Scientist: A phenylalanine on a helix, beside hydrophobic strands, marks this site on the probable V-type proton ATPase subunit F of Caenorhabditis elegans.

The target is: MASAAKGKILAVIGDEDTVVGFLLGGVGELNKARKPNYLIVDKQTTVQEIEEAFNGFCARDDIAIILINQHIAEMIRYAVDNHTQSIPAVLEIPSKEAPYDPSKDSILNRARGLFNPEDFR

The starting nanobody is: EVQLVESGGGLVQPGRSLTLSCAASGFTFSPEFMGWYRQAPGKQRELVAAITDGGTYYADSVKGRFTISRDNAKNSIYLQMNSLRPEDTALYYCAAYSSGEGNDIYWGQGTQVTVSS

Folding the sequences together gives this model.
Amino acid sequence: MASAAKGKILAVIGDEDTVVGFLLGGVGELNKARKPNYLIVDKQTTVQEIEEAFNGFCARDDIAIILINQHIAEMIRYAVDNHTQSIPAVLEIPSKEAPYDPSKDSILNRARGLFNPEDFR
Amino acid sequence: EVQLVESGGGLVQPGRSLTLSCAASGFTFSPEFMGWYRQAPGKQRELVAAITDGGTYYADSVKGRFTISRDNAKNSIYLQMNSLRPEDTALYYCAAYSSGEGNDIYWGQGTQVTVSS
């Protein structure tokens, strides 16, 4: 009765510190029978890649929750808002580089106005 | 072995309050994620509230009414449920994730909350 049941996993979409912080020992040694449950977003990562990963995680029946940095969720706001199913849950979390700001507008306007790729490689 | 033990469920009238508890044991490291899911008959399981190092999170349907908290010394989480409504009726599950135990989420057996006149 007291033993916990195992089932479903979390997925993480975020900067490297966020992904490593949640998935620590699992990031580098994923079971080859399972697809990766993360996307590390850096300056090379396109909005299309982020959206495809998000939609892919939403379609999986083994994921109970998607953790996503708020600033990355803003880049794909329409996809996040169009996710109406109760599972997986989508939880927007802060990062140390871009703390959560509840006053944000649409992802598209913010990404175009604030993103400066010269600082990334 | 990992254990999650829920308690505090019961039958209450609308507008009343309940506190759910979940004690976690057997994890090598404190879980990075703990939370409460609920499942009403015929519906999908949904996240109600969660707590991580980054803060607390709530479903829109419970914001302002439910509060999650954690006691790190006891490795336990609590869900204070105020202003309960019939639509809150569900089996409430404790869930936990720790990177030290692999990629799986662990689930308790659930505690029933019934809100009815």

Numbering runs sequentially along each chain. How do they meet?

Colleague: All structures and outcomes here are computed predictions, untested by experiment. That phenylalanine, target Phe22, meets binder Glu32 and Tyr97. Binder Val2, Ile105 and Trp107 form backbone hydrogen bonds along the target's N-terminal stretch.

Scientist: What does N103Y do in the binder's CDR3?

Colleague: It is predicted to be tolerated. The asparagine only grazes the target, whereas tyrosine rests against target Ile9, Leu23, Leu30 and Asn37. The added contact brings no advantage, so the starting sequence remains the working design.

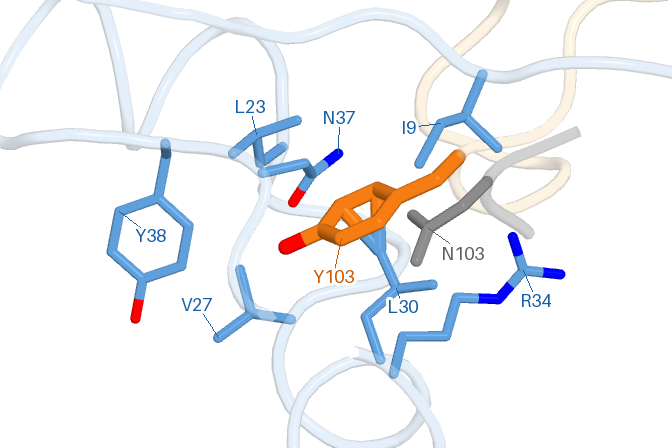
N103Y near target Ile9, Leu23 and Leu30, with the old side chain gray, the new one orange and target residues blue. These views use one predicted model apiece and draw its polar contacts as dashes; only those that persist from model to model count as bonds in the text.

Scientist: And Y97I/D104Q/I105V, all in CDR3?

Colleague: A large predicted loss, with no reliable placement of the binder. The replacements remove the ring against target Leu10 and Phe22, its hydrogen bond to Phe22's backbone, and the charge paired with target Lys6, while shortening the side chain beside target Ile9. Their effects cannot be separated.

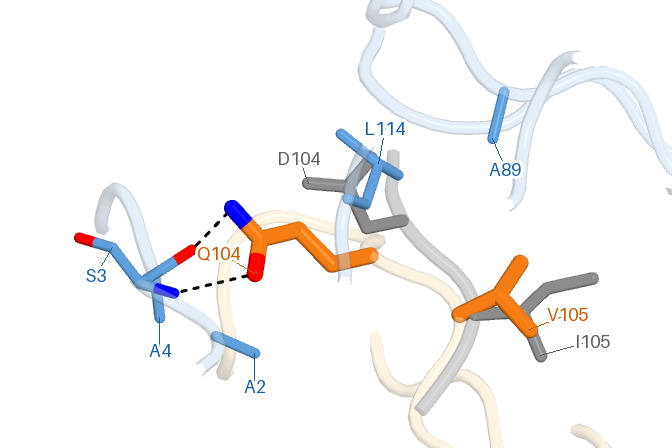
I105V and D104Q near target Ala2, Ser3 and Ala4, with the working design overlaid on the variant's pose.

Scientist: What about I105L alone?

Colleague: It comes out level and is not kept. Leucine retains the backbone hydrogen bonds to target Gly7 and Lys8 but loses contact with target Leu10, suggesting some freedom in side-chain shape.

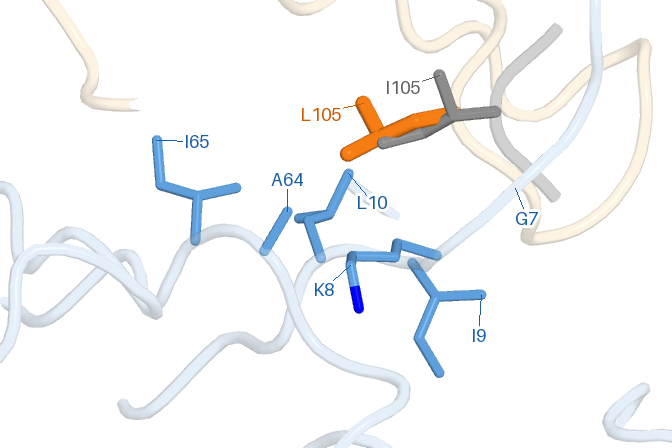
I105L beside target Gly7, Lys8, Ile9 and Leu10.

Scientist: How does E32W/Y97L/D104A fare, across CDR1 and CDR3?

Colleague: It is predicted to be severely damaging, leaving no dependable pose. Both side chains against target Phe22 change, and alanine cannot form the salt bridge to target Lys6. Any of these could be responsible.

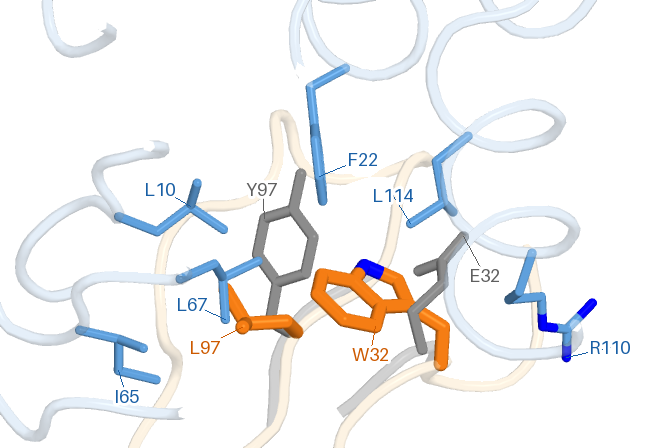
E32W and Y97L near target Leu10 and Phe22, with the working design overlaid on the variant's pose.

Scientist: And F29S/T52L/N103Y, one in each CDR?

Colleague: That is a predicted gain and becomes the working design. Binder Leu52 settles against target Phe22, which threonine only brushes, and binder Tyr103 hydrogen-bonds to the backbone of target Gly26 and Glu29. Binder position 29 makes no lasting contact either way. A hydrophobic leucine against an aromatic ring is a plausible cause, but it is not isolated.

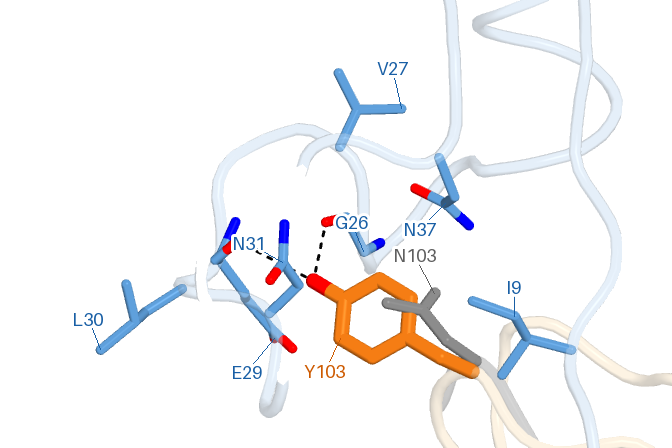
N103Y beside target Gly26, Glu29 and Asn31.

Scientist: What follows from Y103P?

Colleague: The prediction is essentially unchanged, so tyrosine stays. Proline gives up those hydrogen bonds and only skims the target, so they appear dispensable, though new contacts elsewhere may compensate.

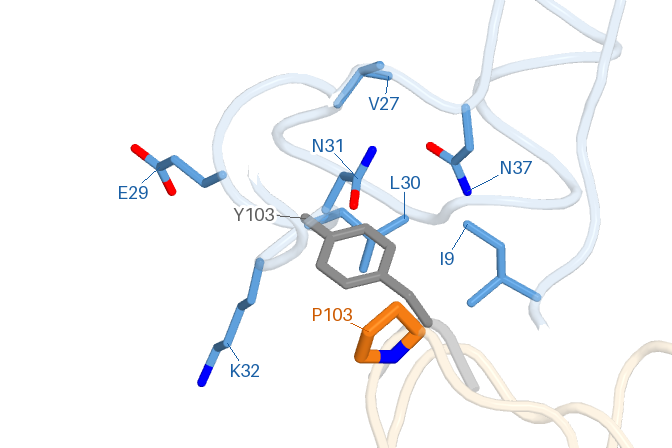
Y103P near target Ile9, Asn31 and Lys32.

Scientist: And D104E, next door?

Colleague: It is predicted to be tolerated, but is not carried forward. Aspartate pairs with target Lys6 and Lys32. The longer glutamate still lies against Lys6 but pairs with target Arg34, so either acid seems able to find a basic partner.

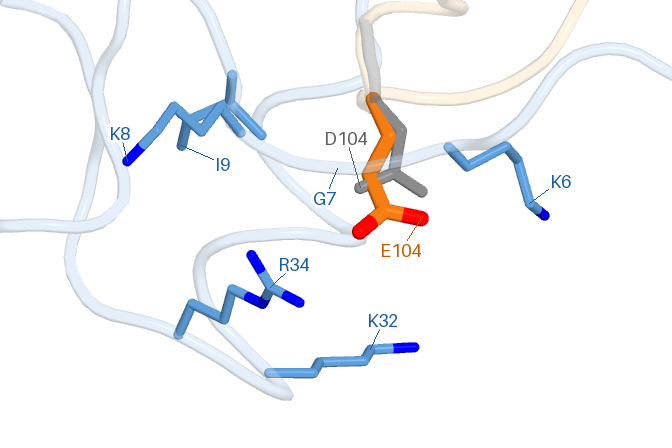
D104E among target Lys6, Lys32 and Arg34.

Scientist: What about E101D in CDR3?

Colleague: It comes out ahead in the prediction and joins the working design. Neither acid touches the target consistently. Binder Tyr103 moves from target Gly26 toward Leu30 and Arg34, which may reflect a reshaped loop, but the contacts do not explain the gain.

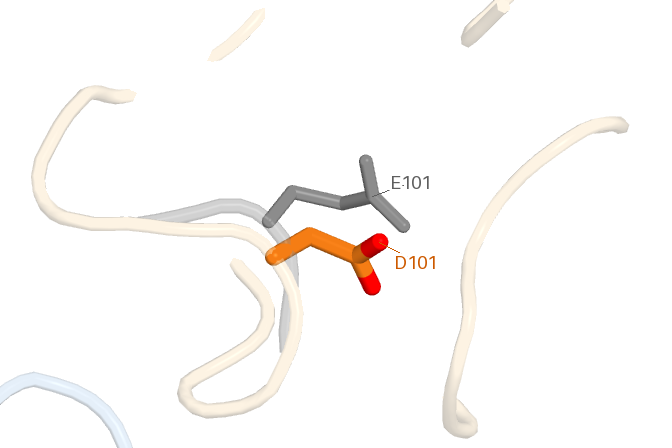
E101D, with no target residue close enough to draw.

Scientist: And the reversion Y103N?

Colleague: It is neutral in the prediction and not adopted. Tyrosine's broad contact, including target Ile9, Glu29 and Arg34, shrinks to asparagine touching target Leu30. Again the ring appears to add little.

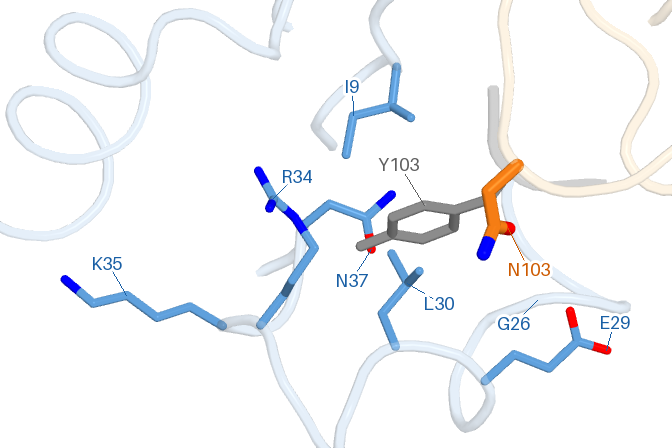
Y103N near target Glu29, Leu30 and Arg34.

Scientist: How does D53E/Y57N/I105H fare, across CDR2 and CDR3?

Colleague: It comes out far behind in the prediction, and the binder's placement becomes uncertain. In the working design, binder Tyr57 covers target Leu91 and Ile93, binder Ile105 lies against target Lys8, Ile9 and Leu10, and binder Asp53 has no regular partner. More polar side chains probably suit those largely hydrophobic surfaces poorly, though no single replacement can be blamed.

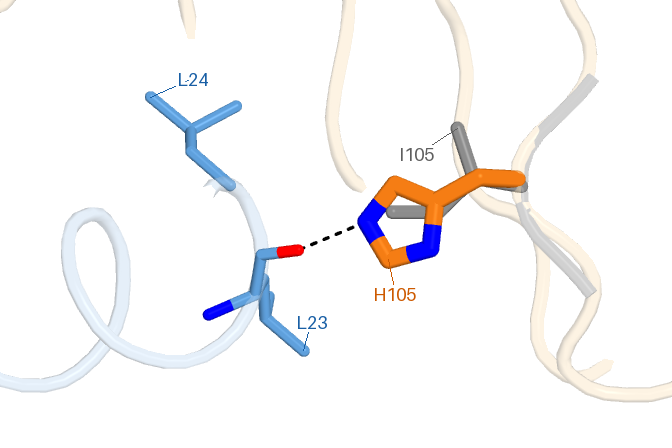
I105H near target Leu23 and Leu24, with the working design overlaid on the variant's pose.

Scientist: What does Y103Q do?

Colleague: It gives a slight predicted gain and enters the working design. Glutamine loses tyrosine's packing and hydrogen bonds and merely grazes target Ile9, Asn31 and Arg34, so the contacts offer no clear reason.

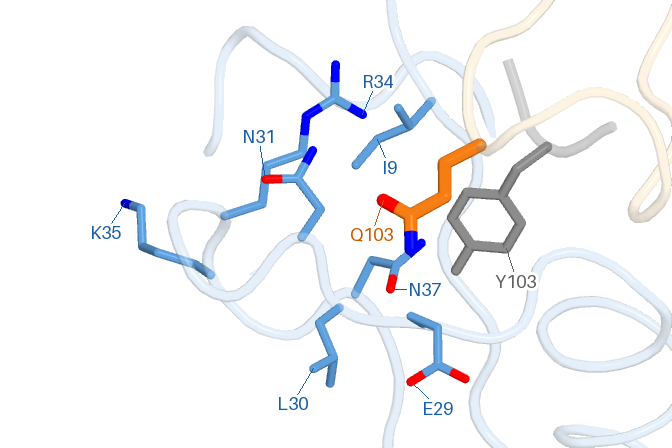
Y103Q near target Ile9, Asn31 and Arg34.

Scientist: And S99E/Q103N/D104E, within CDR3?

Colleague: The variant is predicted to be tolerated, and the working design stands. Binder positions 99 and 103 touch the target only lightly, before and after. Binder Glu104 stays against target Lys6 but lacks aspartate's salt bridges to Lys6 and Arg34, suggesting those are not essential.

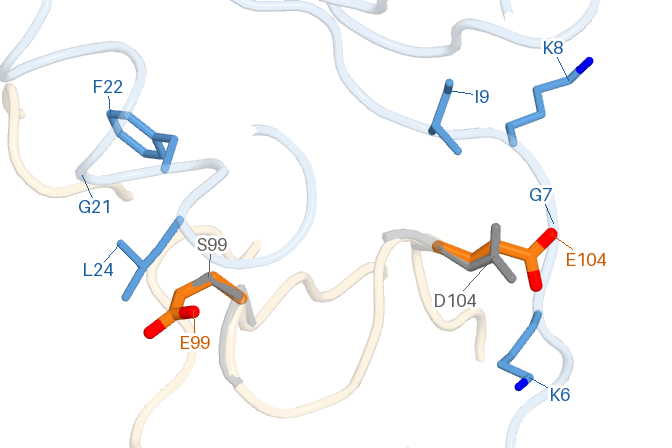
D104E and S99E near target Lys6, Gly21 and Phe22.

Scientist: What about E32H/Y57F/Y106M, one in each CDR?

Colleague: That is a large predicted loss, and the binder shifts position. Binder His32 and Phe57 still reach target Phe22 and Leu91, respectively, but methionine meets target Met1 instead of tyrosine's partners, Ala4 and Lys6. Binder Glu1 and Val2 also lose their hydrogen bonds to target Ser3 and Ala4. Disturbed pairing along that stretch may explain the loss, whichever replacement causes it.

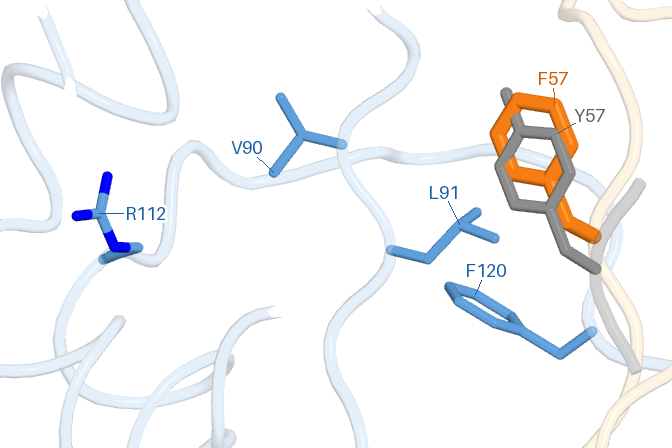
Y57F near target Val90 and Leu91.

Scientist: And A50F in CDR2?

Colleague: It is predicted to be damaging and is dropped. Alanine scarcely reaches target Leu91, while phenylalanine presses against Ile65 and Leu91. Binder Phe33 meanwhile leaves target Ile65 for Leu10 and Phe22, so the larger ring may crowd its neighbor.

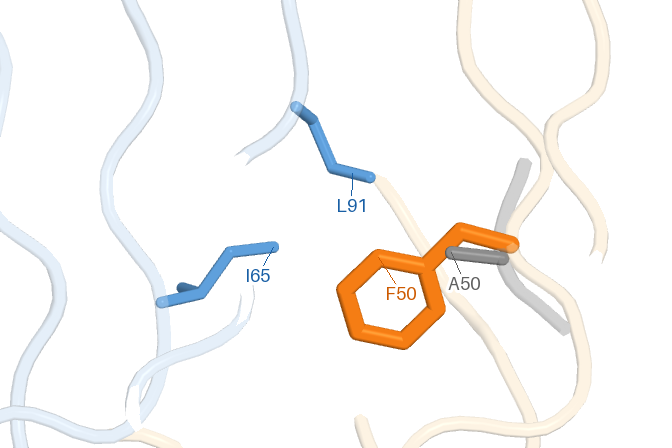
A50F beside target Ile65 and Leu91.

Scientist: Which design is best overall?

Colleague: The one carrying F29S/T52L/E101D/N103Q. It comes out far ahead of the start, with moderate confidence in its predicted interface.

Its sequence is: EVQLVESGGGLVQPGRSLTLSCAASGFTSSPEFMGWYRQAPGKQRELVAAILDGGTYYADSVKGRFTISRDNAKNSIYLQMNSLRPEDTALYYCAAYSSGDGQDIYWGQGTQVTVSS

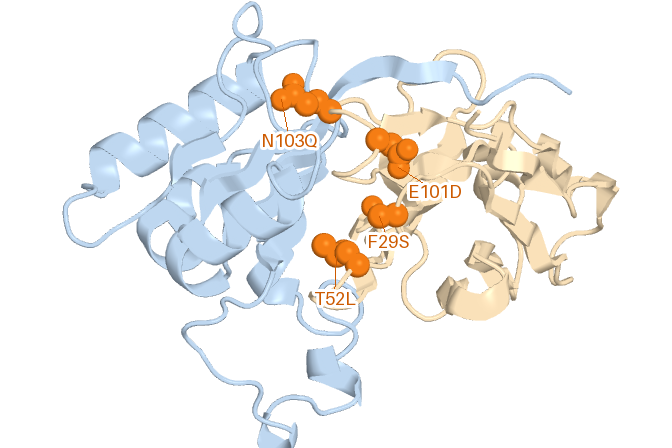
The final complex, with the target pale blue, the binder pale orange and the side chains of F29S/T52L/E101D/N103Q as orange spheres.

Scientist: So what does this target want from a binder?

Colleague: The predictions favor backbone pairing with the target's N-terminal stretch through binder Val2, Ile105 and Trp107, with isoleucine or leucine at 105 and Tyr106 alongside. They favor surrounding target Phe22 with binder Tyr97, Glu32 and a hydrophobic Leu52, and covering target Leu91 with an aromatic binder residue at 57, although the evidence at those positions and at 106 comes from combined replacements.

Elsewhere on the binder, either acid serves at 104, aspartate is preferred to glutamate at 101, and 103 accepts varied side chains, with glutamine slightly ahead. The predictions argue against a bulky ring at 50, and against combined changes that strip the tyrosines from 97 or 106, or put more polar residues at 57 and 105.